The binder covers a patch of Methanothermobacter NifX, a nitrogenase iron-molybdenum cofactor biosynthesis protein, where β-strands bearing aromatic and aliphatic side chains meet an acidic loop and part of a helix. It is a nanobody (VHH) that engages this surface with its framework and all three complementarity-determining regions (CDRs).

Target sequence: MMVIHVIRIAVASDDGRYVNRHFADADAFIVFERIDNEIKFSEIRKLDGGKIEKHDDRWRRVLDLIDDCEIVICRRIGEKPLEEAKRRGVIVFESDDGIAAAILKSLTELNISCRV

Starting binder: QVQLVESGGGLVQPGGSLRLSCAASGFTFSDYVMIWVRQAPGKGPEWIAYIRPGGSPHRDDSTKGRFTISRDNAKNTLYLQMTSLKPEDTALYYCARWDDEQVAFRYRGPGTQVTVSS

Predicted structure:
Amino acid sequence: MMVIHVIRIAVASDDGRYVNRHFADADAFIVFERIDNEIKFSEIRKLDGGKIEKHDDRWRRVLDLIDDCEIVICRRIGEKPLEEAKRRGVIVFESDDGIAAAILKSLTELNISCRV
Amino acid sequence: QVQLVESGGGLVQPGGSLRLSCAASGFTFSDYVMIWVRQAPGKGPEWIAYIRPGGSPHRDDSTKGRFTISRDNAKNTLYLQMTSLKPEDTALYYCARWDDEQVAFRYRGPGTQVTVSS
């Protein structure tokens, strides 16, 4: 198969078990890498603190935080951030499942094989 | 069975320092990514820092370099060195272990309370 590259998957979660944060409200994303059909923890990325921001401003900063990820999984995403994510080539899935299940479902829908 | 037990919390004045410990048992500690998480009253959890099996720390910039994670694999212990403490650091601090099979931070300790007050 042609996929030899690392696929980065960002998951909006504050409990490390479930996809439980709205895209624009998430304070952190857990980043995973798919390498050789395996999913591995890579890092946790946090939004820079700063002042309380307008919702539109916040979603732009969130998207910048994870725009090198091919897949983003979050509880929900608004229309504007979704349109911009699509324009940047970031594929977004909405889920409230456990993190493992959500990742597997996203890869299955994209016809990307993964050993579980 | 996996057990994680935190200690070292307490009451400290602003500007003070604390060193938190997380004693691990029931697994090969040196093989796992470990993380510190805090939760203040009425707020959601906040990721603080994590450290890979090789001992390479990853500091979370949200603390502006005030907190440093480390591990001692010979003692099966995870540490969080906290300096320049502020009232907003008041929280329950707990450690967690990454579980590759569940793709999750599944195992957590009960936490140790840190209270920063003048």
């Amino acid at each position: 198969m042609m996929v030899i590259h690392v696929i980065r998957i960002a998951v909006a979660s504050d409990d490390g078990r479930y996809v439980n944060r709205h895209f624009a409200d998430a304070d952190a994303f857990i980043v995973f890498e798919r390498i050789d059909n395996e999913i591995k923890f890579s890092e946790i990325r946090k939004l820079d603190g700063g002042k309380i921001e307008k919702h539109d401003d916040r979603w732009r900063r969130v998207l910048d935080l994870i725009d090198d990820c091919e897949i983003v999984i979050c509880r929900r995403i608004g229309e504007k951030p979704l349109e911009e994510a699509k324009r940047r080539g970031v594929i977004v899935f909405e889920s409230d499942d456990g993190i493992a299940a959500a990742i597997l479902k996203s890869l299955t829908e994209l016809n990307i094989s993964c050993r579980v | 069975q996996v057990q994680l037990v935190e200690s070292g919390g307490g009451l400290v004045q602003p500007g003070g320092s604390l060193r938190l410990s997380c004693a691990a048992s029931g697994f090969t500690f040196s093989d796992y990514v470990m993380i510190w998480v805090r939760q203040a009253p009425g707020k959601g959890p906040e990721w603080i820092a994590y450290i890979r099996p090789g001992g390479s720390p990853h500091r979370d910039d949200s603390t502006k370099g005030r907190f440093t994670i480390s591990r001692d694999n010979a003692k099966n212990t995870l540490y969080l060195q906290m300096t320049s403490l502020k009232p907003e650091d008041t929280a329950l601090y707990y450690c967690a272990r990454w579980d590759d099979e569940q793709v999750a931070f599944r195992y957590r300790g009960p936490g140790t309370q840190v209270t920063v007050s003048s």

Numbering runs sequentially along each chain and follows no antibody scheme. All structures and outcomes here are computational predictions, unconfirmed by experiment.

Initially, binder Val33, Tyr50, Trp98 and Phe105 gather around target Phe41. In the framework, Trp47 lies across the target's Ser13–Gly16 loop and adjoining strands, while Glu46 and Asp60 form salt bridges with target Lys46. Each design applies swaps to the best binder so far, the incumbent, and is compared with it. Swaps are carried forward only when their design becomes the incumbent.

## Design 1: R52L

Arg52 in CDR2, which hydrogen-bonds to the backbone of target Ser42, becomes leucine. Predicted binding is greatly reduced, and no reliable pose emerges. Leucine's side chain cannot donate a hydrogen bond, which may cost the binder an anchor on this strand.

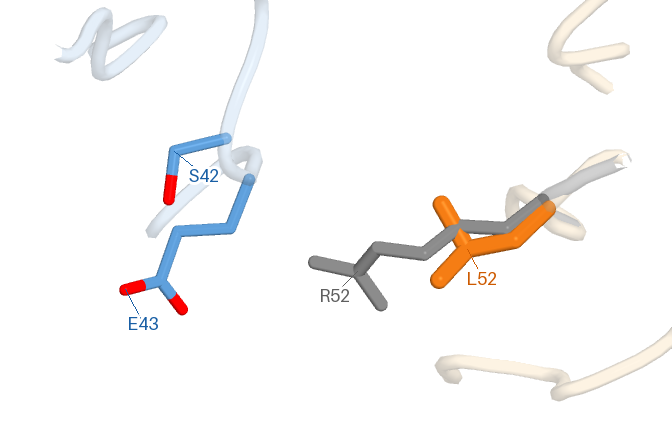
R52L overlaid on the earlier pose near target Ser42 and Glu43, with the old side chain gray, the new one orange and target residues blue. Here and below, any dashes link polar atoms that lie close in one sampled model; the description keeps to bonds found in a majority of the models.

## Design 2: Y50N and F105N

Asparagine replaces both Tyr50 in CDR2, which rests against target Phe41, Glu43 and Ile44, and Phe105 in CDR3, which contacts target Phe41 and Ile44 and shares a backbone hydrogen bond with Gly16. The pair sharply reduces predicted binding and leaves the binder's placement uncertain. Small amides probably cover this hydrophobic patch poorly, though neither swap can be blamed individually.

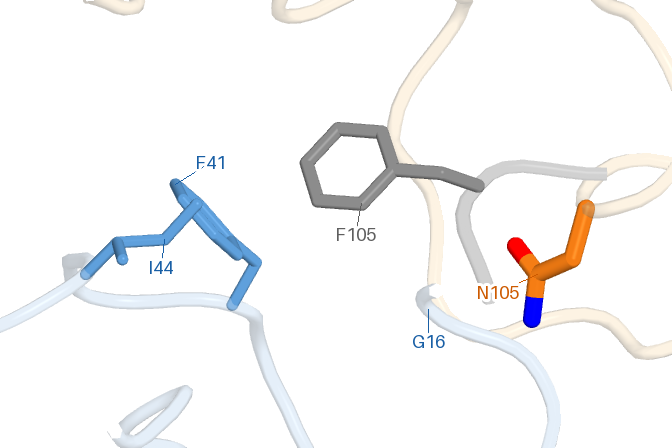
F105N on the earlier pose, with target Gly16, Phe41 and Ile44.

## Design 3: A104Y and F105L

In CDR3, Ala104, which grazes target Gly16 and Arg17, becomes tyrosine, while Phe105 trades its ring beside target Phe41 and Ile44 for leucine. Predicted binding is reduced. Without a dependable pose, the effects of added bulk at one position and lost bulk at the next cannot be separated.

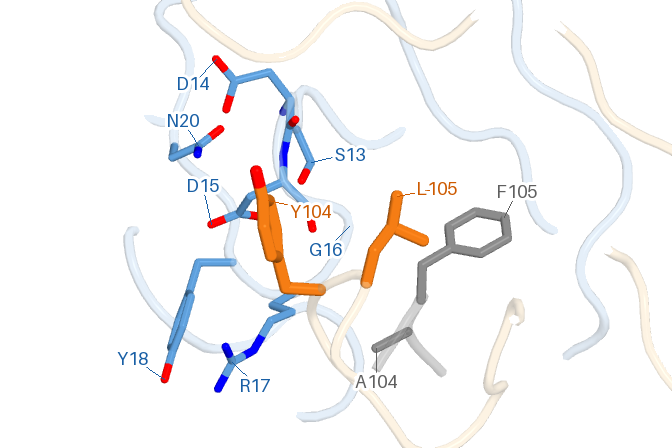
A104Y and F105L on the earlier pose, with target Ser13 through Tyr18 and Asn20.

## Design 4: F105L

Leucine alone now replaces Phe105, the neighbor of target Gly16, Phe41 and Ile44. Predicted binding is strongly reduced, with no trustworthy pose. In this background, leucine may fall short of the surface the ring reaches. The milder loss in design 3 suggests that A104Y partly compensates, for unclear reasons.

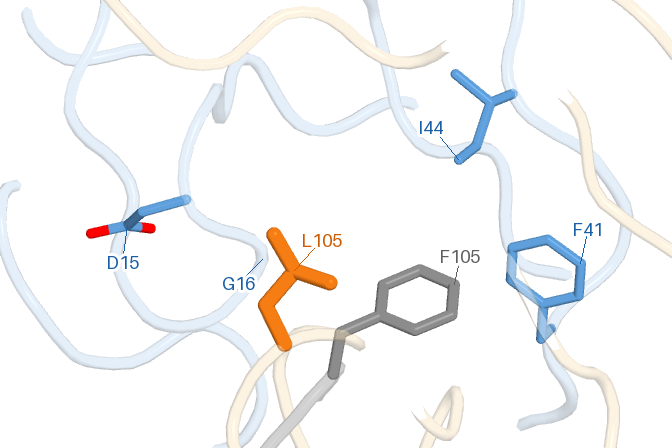
F105L on the earlier pose, with target Asp15, Gly16, Phe41 and Ile44.

## Design 5: R52K

Lysine takes the place of Arg52, the CDR2 hydrogen-bond donor to the backbone of target Ser42. Predicted binding is improved, and this design becomes the incumbent. Lys52 keeps the bond and also lies against target Phe41, while binder Ala104 settles against target Arg17. The slimmer, flexible side chain plausibly offers its amine to the backbone and its hydrocarbon stem to the ring.

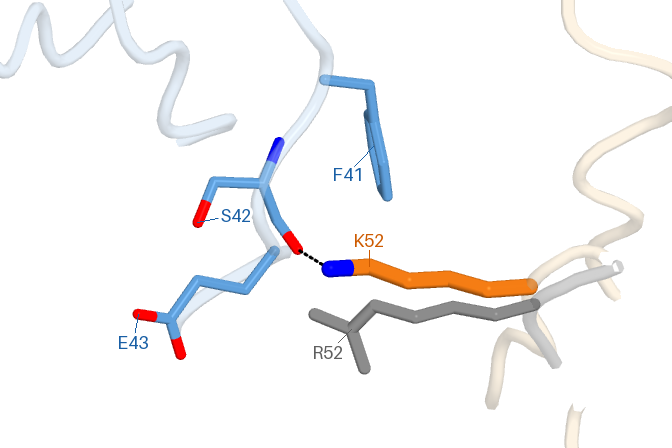
R52K with target Phe41, Ser42 and Glu43.

## Design 6: F105L

With Lys52 in place, leucine is swapped for Phe105, which here touches target Gly16, Phe41 and Ile44. Predicted binding is again greatly reduced, and the complex is poorly defined. The ring's contacts with the strand apparently still matter in this incumbent.

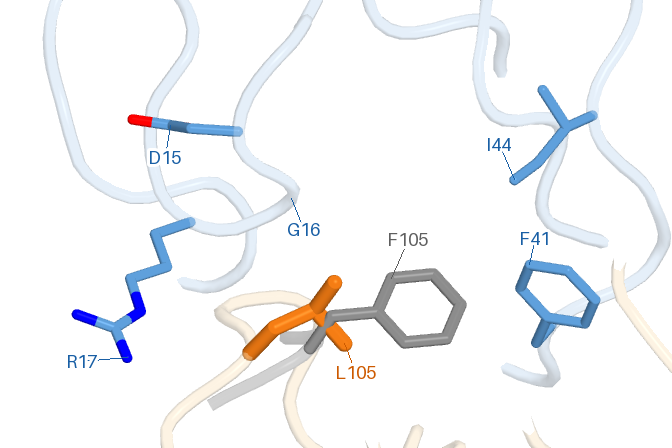
F105L on the earlier pose, with target Asp15, Gly16, Arg17, Phe41 and Ile44.

## Design 7: V33M and Y50W

Two residues touching target Phe41 grow: Val33 in CDR1 to methionine, and Tyr50, which also meets target Glu43 and Ile44, to tryptophan. Together they severely reduce predicted binding. No clear pose results; crowding is a possible cause, and either swap could contribute.

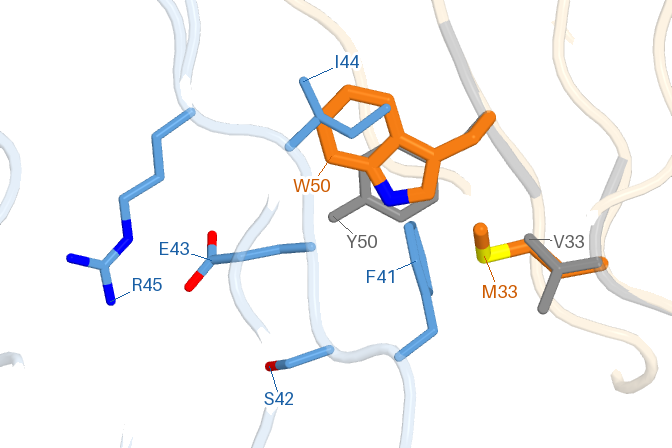
V33M and Y50W on the earlier pose, with target Phe41 through Arg45.

## Design 8: V33F

Val33, whose only target partner is Phe41, becomes phenylalanine. A large reduction in predicted binding follows, and the binder cannot be placed reliably. Although aromatic rings can stack favorably, a space suited to valine probably has no room for one.

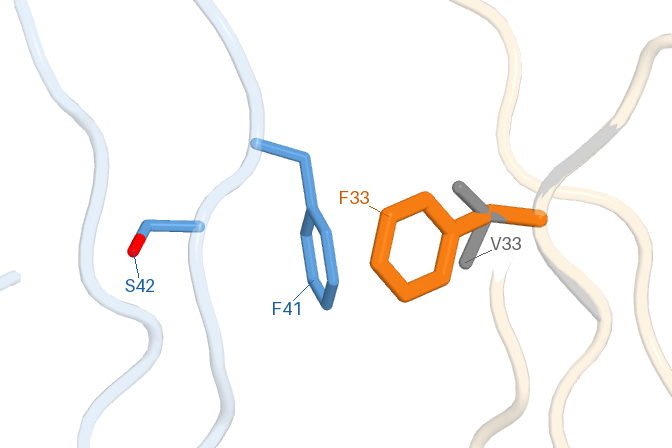
V33F on the earlier pose, with target Phe41 and Ser42.

## Design 9: W98V

Valine replaces Trp98, the CDR3 residue spanning target Phe32 and Phe41. Predicted binding is sharply reduced, leaving the new contacts uncertain. Valine is hydrophobic but likely too short to bridge both rings as the broad indole does.

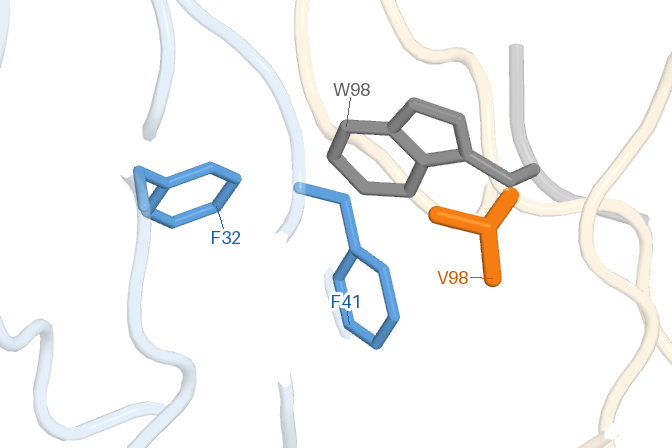
W98V with target Phe32 and Phe41.

## Design 10: R106D

Arg106 in CDR3, which only brushes target Arg17, becomes aspartate. The swap improves predicted binding and joins Lys52 in the incumbent. Asp106 remains a marginal contact, but its neighbors rearrange. Binder Asp100 gains a hydrogen bond to the backbone of target Phe41, and the Phe105 backbone gains one to target Arg17. Meanwhile, Phe105 leaves target Phe41 and Ile44, and Ala104 loses its packing against target Arg17. Reversing the charge may relieve repulsion between the arginines and let CDR3 resettle.

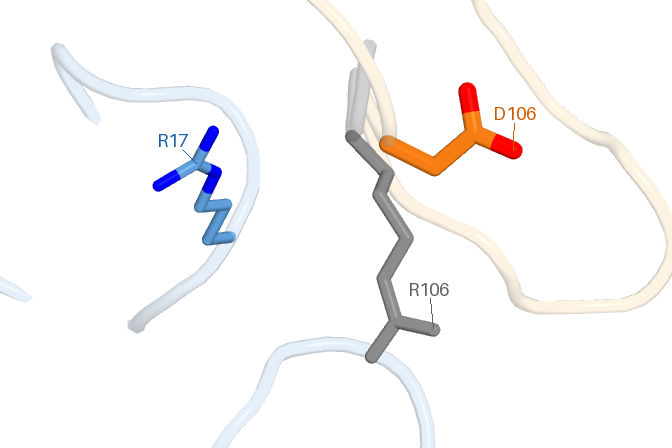
R106D with target Arg17.

## Design 11: Y50R

Arginine is substituted for Tyr50, which covers target Phe41, Glu43 and Ile44. Predicted binding is greatly reduced, with no convincing pose. Any attraction to target Glu43 seems insufficient to replace the fit of a flat ring against this strand.

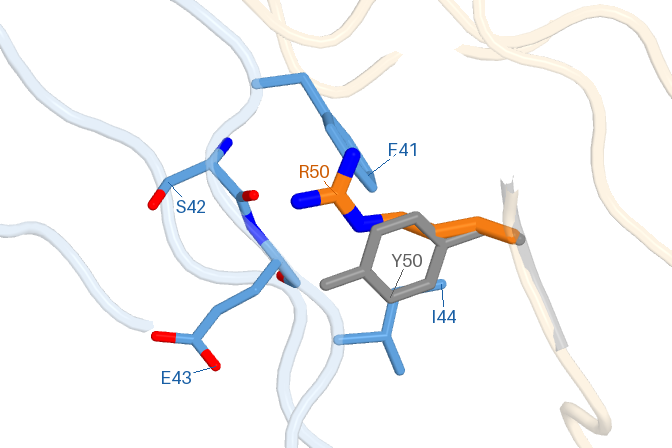
Y50R on the earlier pose, with target Phe41 through Ile44.

## Design 12: V33S and K52S

Val33 and Lys52 both become serine; each touches target Phe41, and the lysine also bonds to the backbone of target Ser42. Predicted binding is heavily reduced. Neither serine holds a steady target contact. Binder Trp47 and Asp100 lose their hydrogen bonds to target Ser13 and Phe41, respectively, and packing against target Lys46 passes from binder Ser62 to Asp60. The serines are probably too short to enclose Phe41, though their separate effects are unknown.

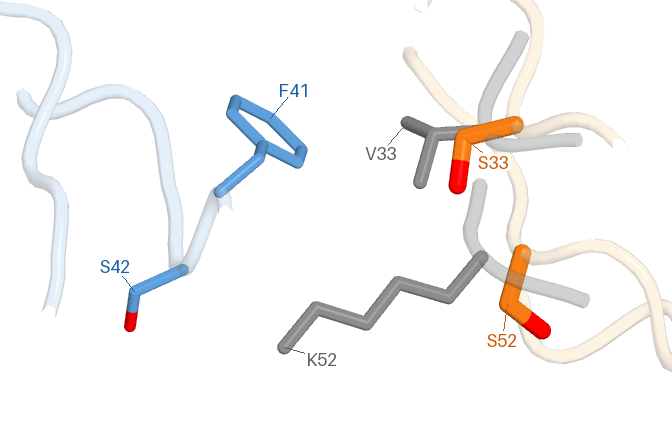
V33S and K52S with target Phe41 and Ser42.

## Design 13: V33M

Methionine replaces Val33 beside target Phe41, this time as a single swap. It reduces predicted binding. Met33 still reaches the ring, but binder Trp47 loses contact with target Ile30, and Asp100 loses its bond to the target backbone. The longer chain may nudge the binder out of its preferred seating.

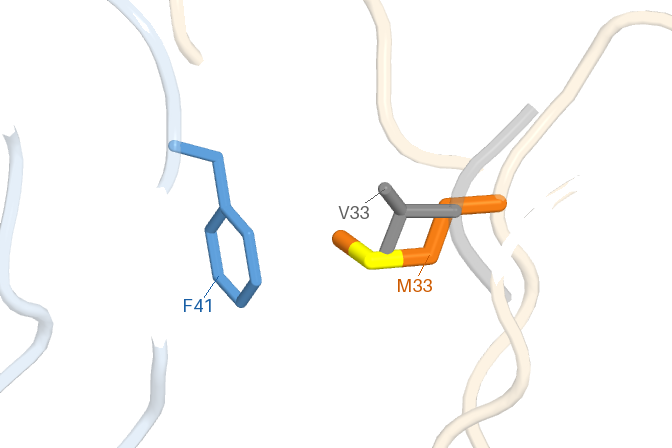
V33M with target Phe41.

## Design 14: F105Y

Phe105, now resting on target Gly16 and bonded through its backbone to Gly16 and Arg17, becomes tyrosine. Predicted binding is strongly reduced, and the pose is unreliable. The added hydroxyl may clash or be buried without a partner.

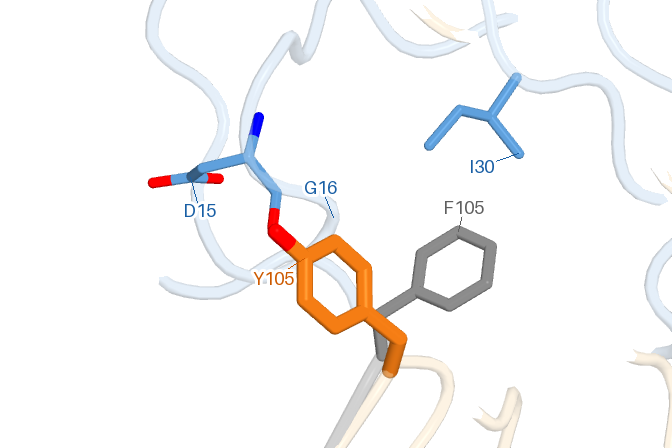
F105Y with target Asp15, Gly16 and Ile30.

## Design 15: D100M

Asp100 in CDR3, hydrogen-bonded to the backbone of target Phe41, is swapped for methionine. The result is much reduced predicted binding, without a well-defined complex. A thioether is a poor hydrogen-bond acceptor, so the loss of the carboxylate's bond is a likely cause.

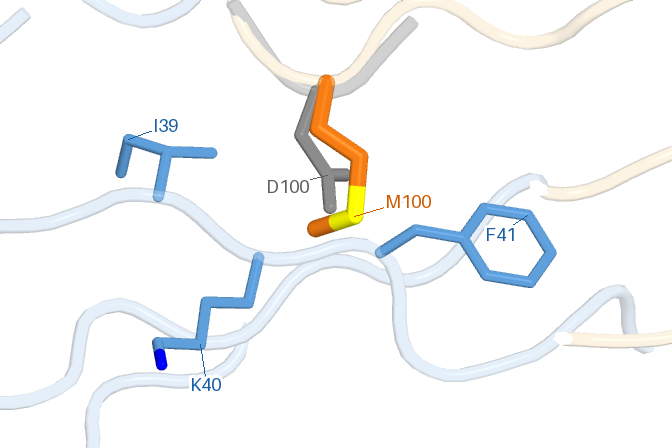
D100M with target Ile39, Lys40 and Phe41.

## Design 16: P53S and F105L

Pro53 in CDR2, which has no lasting target contact, becomes serine, and Phe105, against target Gly16 and Arg17, becomes leucine. Predicted binding is improved, and both swaps enter the incumbent. Ser53 stays off the target, while Leu105 keeps the packing and backbone bond with Gly16 but drops the bond to Arg17. Binder Asp100 now touches target Lys40, and binder Val103 reaches target Ile39.

Leucine may be tolerated here because R106D has already drawn position 105 away from target Phe41 and Ile44. Alternatively, removing proline may relax CDR2. Neither swap is tested alone in this background, so the gain belongs to the pair.

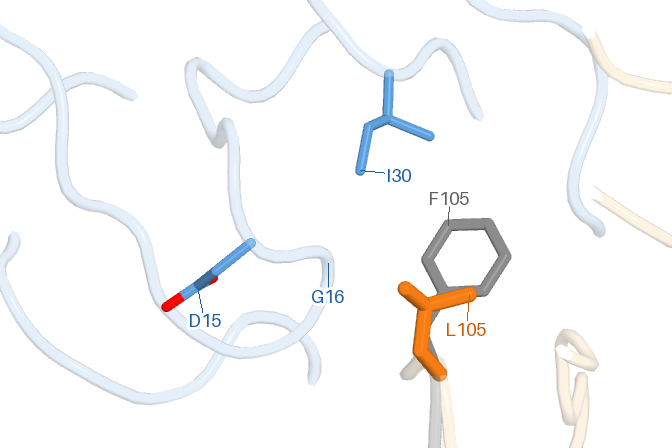
F105L with target Asp15, Gly16 and Ile30.

## Design 17: L105K

Lysine replaces Leu105, which sits against target Gly16 and pairs with its backbone. Predicted binding is severely reduced, and no credible pose is found. Lysine could form the same backbone bond, so the penalty probably comes from placing a charge in a sheltered spot.

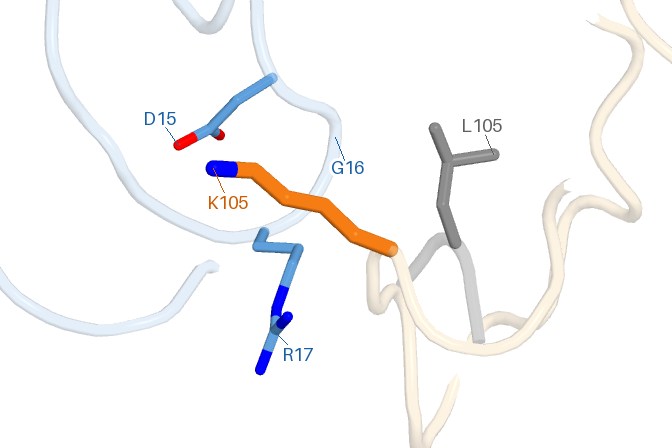
L105K on the earlier pose, with target Asp15, Gly16 and Arg17.

## Design 18: D100W

Binder Asp100, which contacts target Lys40 and bonds to the backbone of Phe41, becomes tryptophan. This greatly reduces predicted binding and leaves the geometry unresolved. As with methionine, a larger, mostly nonpolar side chain seems unable to stand in for a compact acceptor.

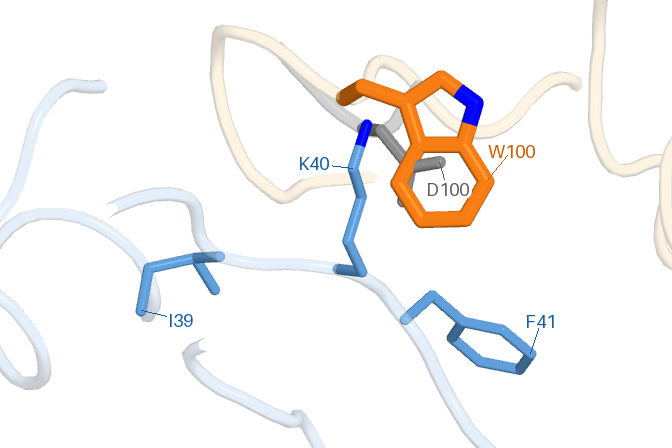
D100W with target Ile39, Lys40 and Phe41.

## The resulting interface

Design 16 is the best overall. It carries R52K, P53S, F105L and R106D, its modelled interface is confident, and its predicted binding is greatly improved over the start.

Final binder: QVQLVESGGGLVQPGGSLRLSCAASGFTFSDYVMIWVRQAPGKGPEWIAYIKSGGSPHRDDSTKGRFTISRDNAKNTLYLQMTSLKPEDTALYYCARWDDEQVALDYRGPGTQVTVSS

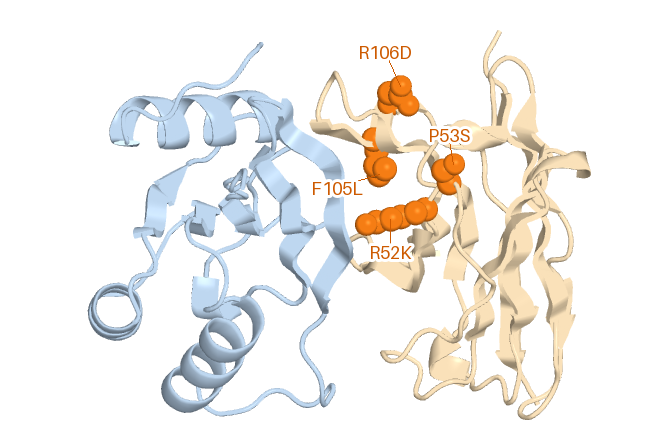
The whole final complex, with the target pale blue, the binder pale orange and side chains that differ from the start as orange spheres.

The predictions favor a close-fitting collar around target Phe41: compact Val33, aromatic Tyr50, broad Trp98, and Lys52, which combines packing with a hydrogen bond to the target backbone. Binder Asp100 supplies a short acceptor for the same strand. Beside the target's Gly16–Arg17 loop, they favor aspartate over arginine at binder position 106 and a nonpolar residue at 105, with leucine succeeding only alongside Asp106 and Ser53. Binder Pro45, Trp47 and Val103 add packing, and Asp60 and Ser62 engage target Lys46, although no swap tests these positions.

The predictions disfavor enlarging Val33, shrinking Trp98, shortening positions 33 and 52 together, placing arginine at 50, introducing polar or charged groups at 105, and exchanging the hydrogen-bonding side chains at 52 or 100 for hydrophobic ones.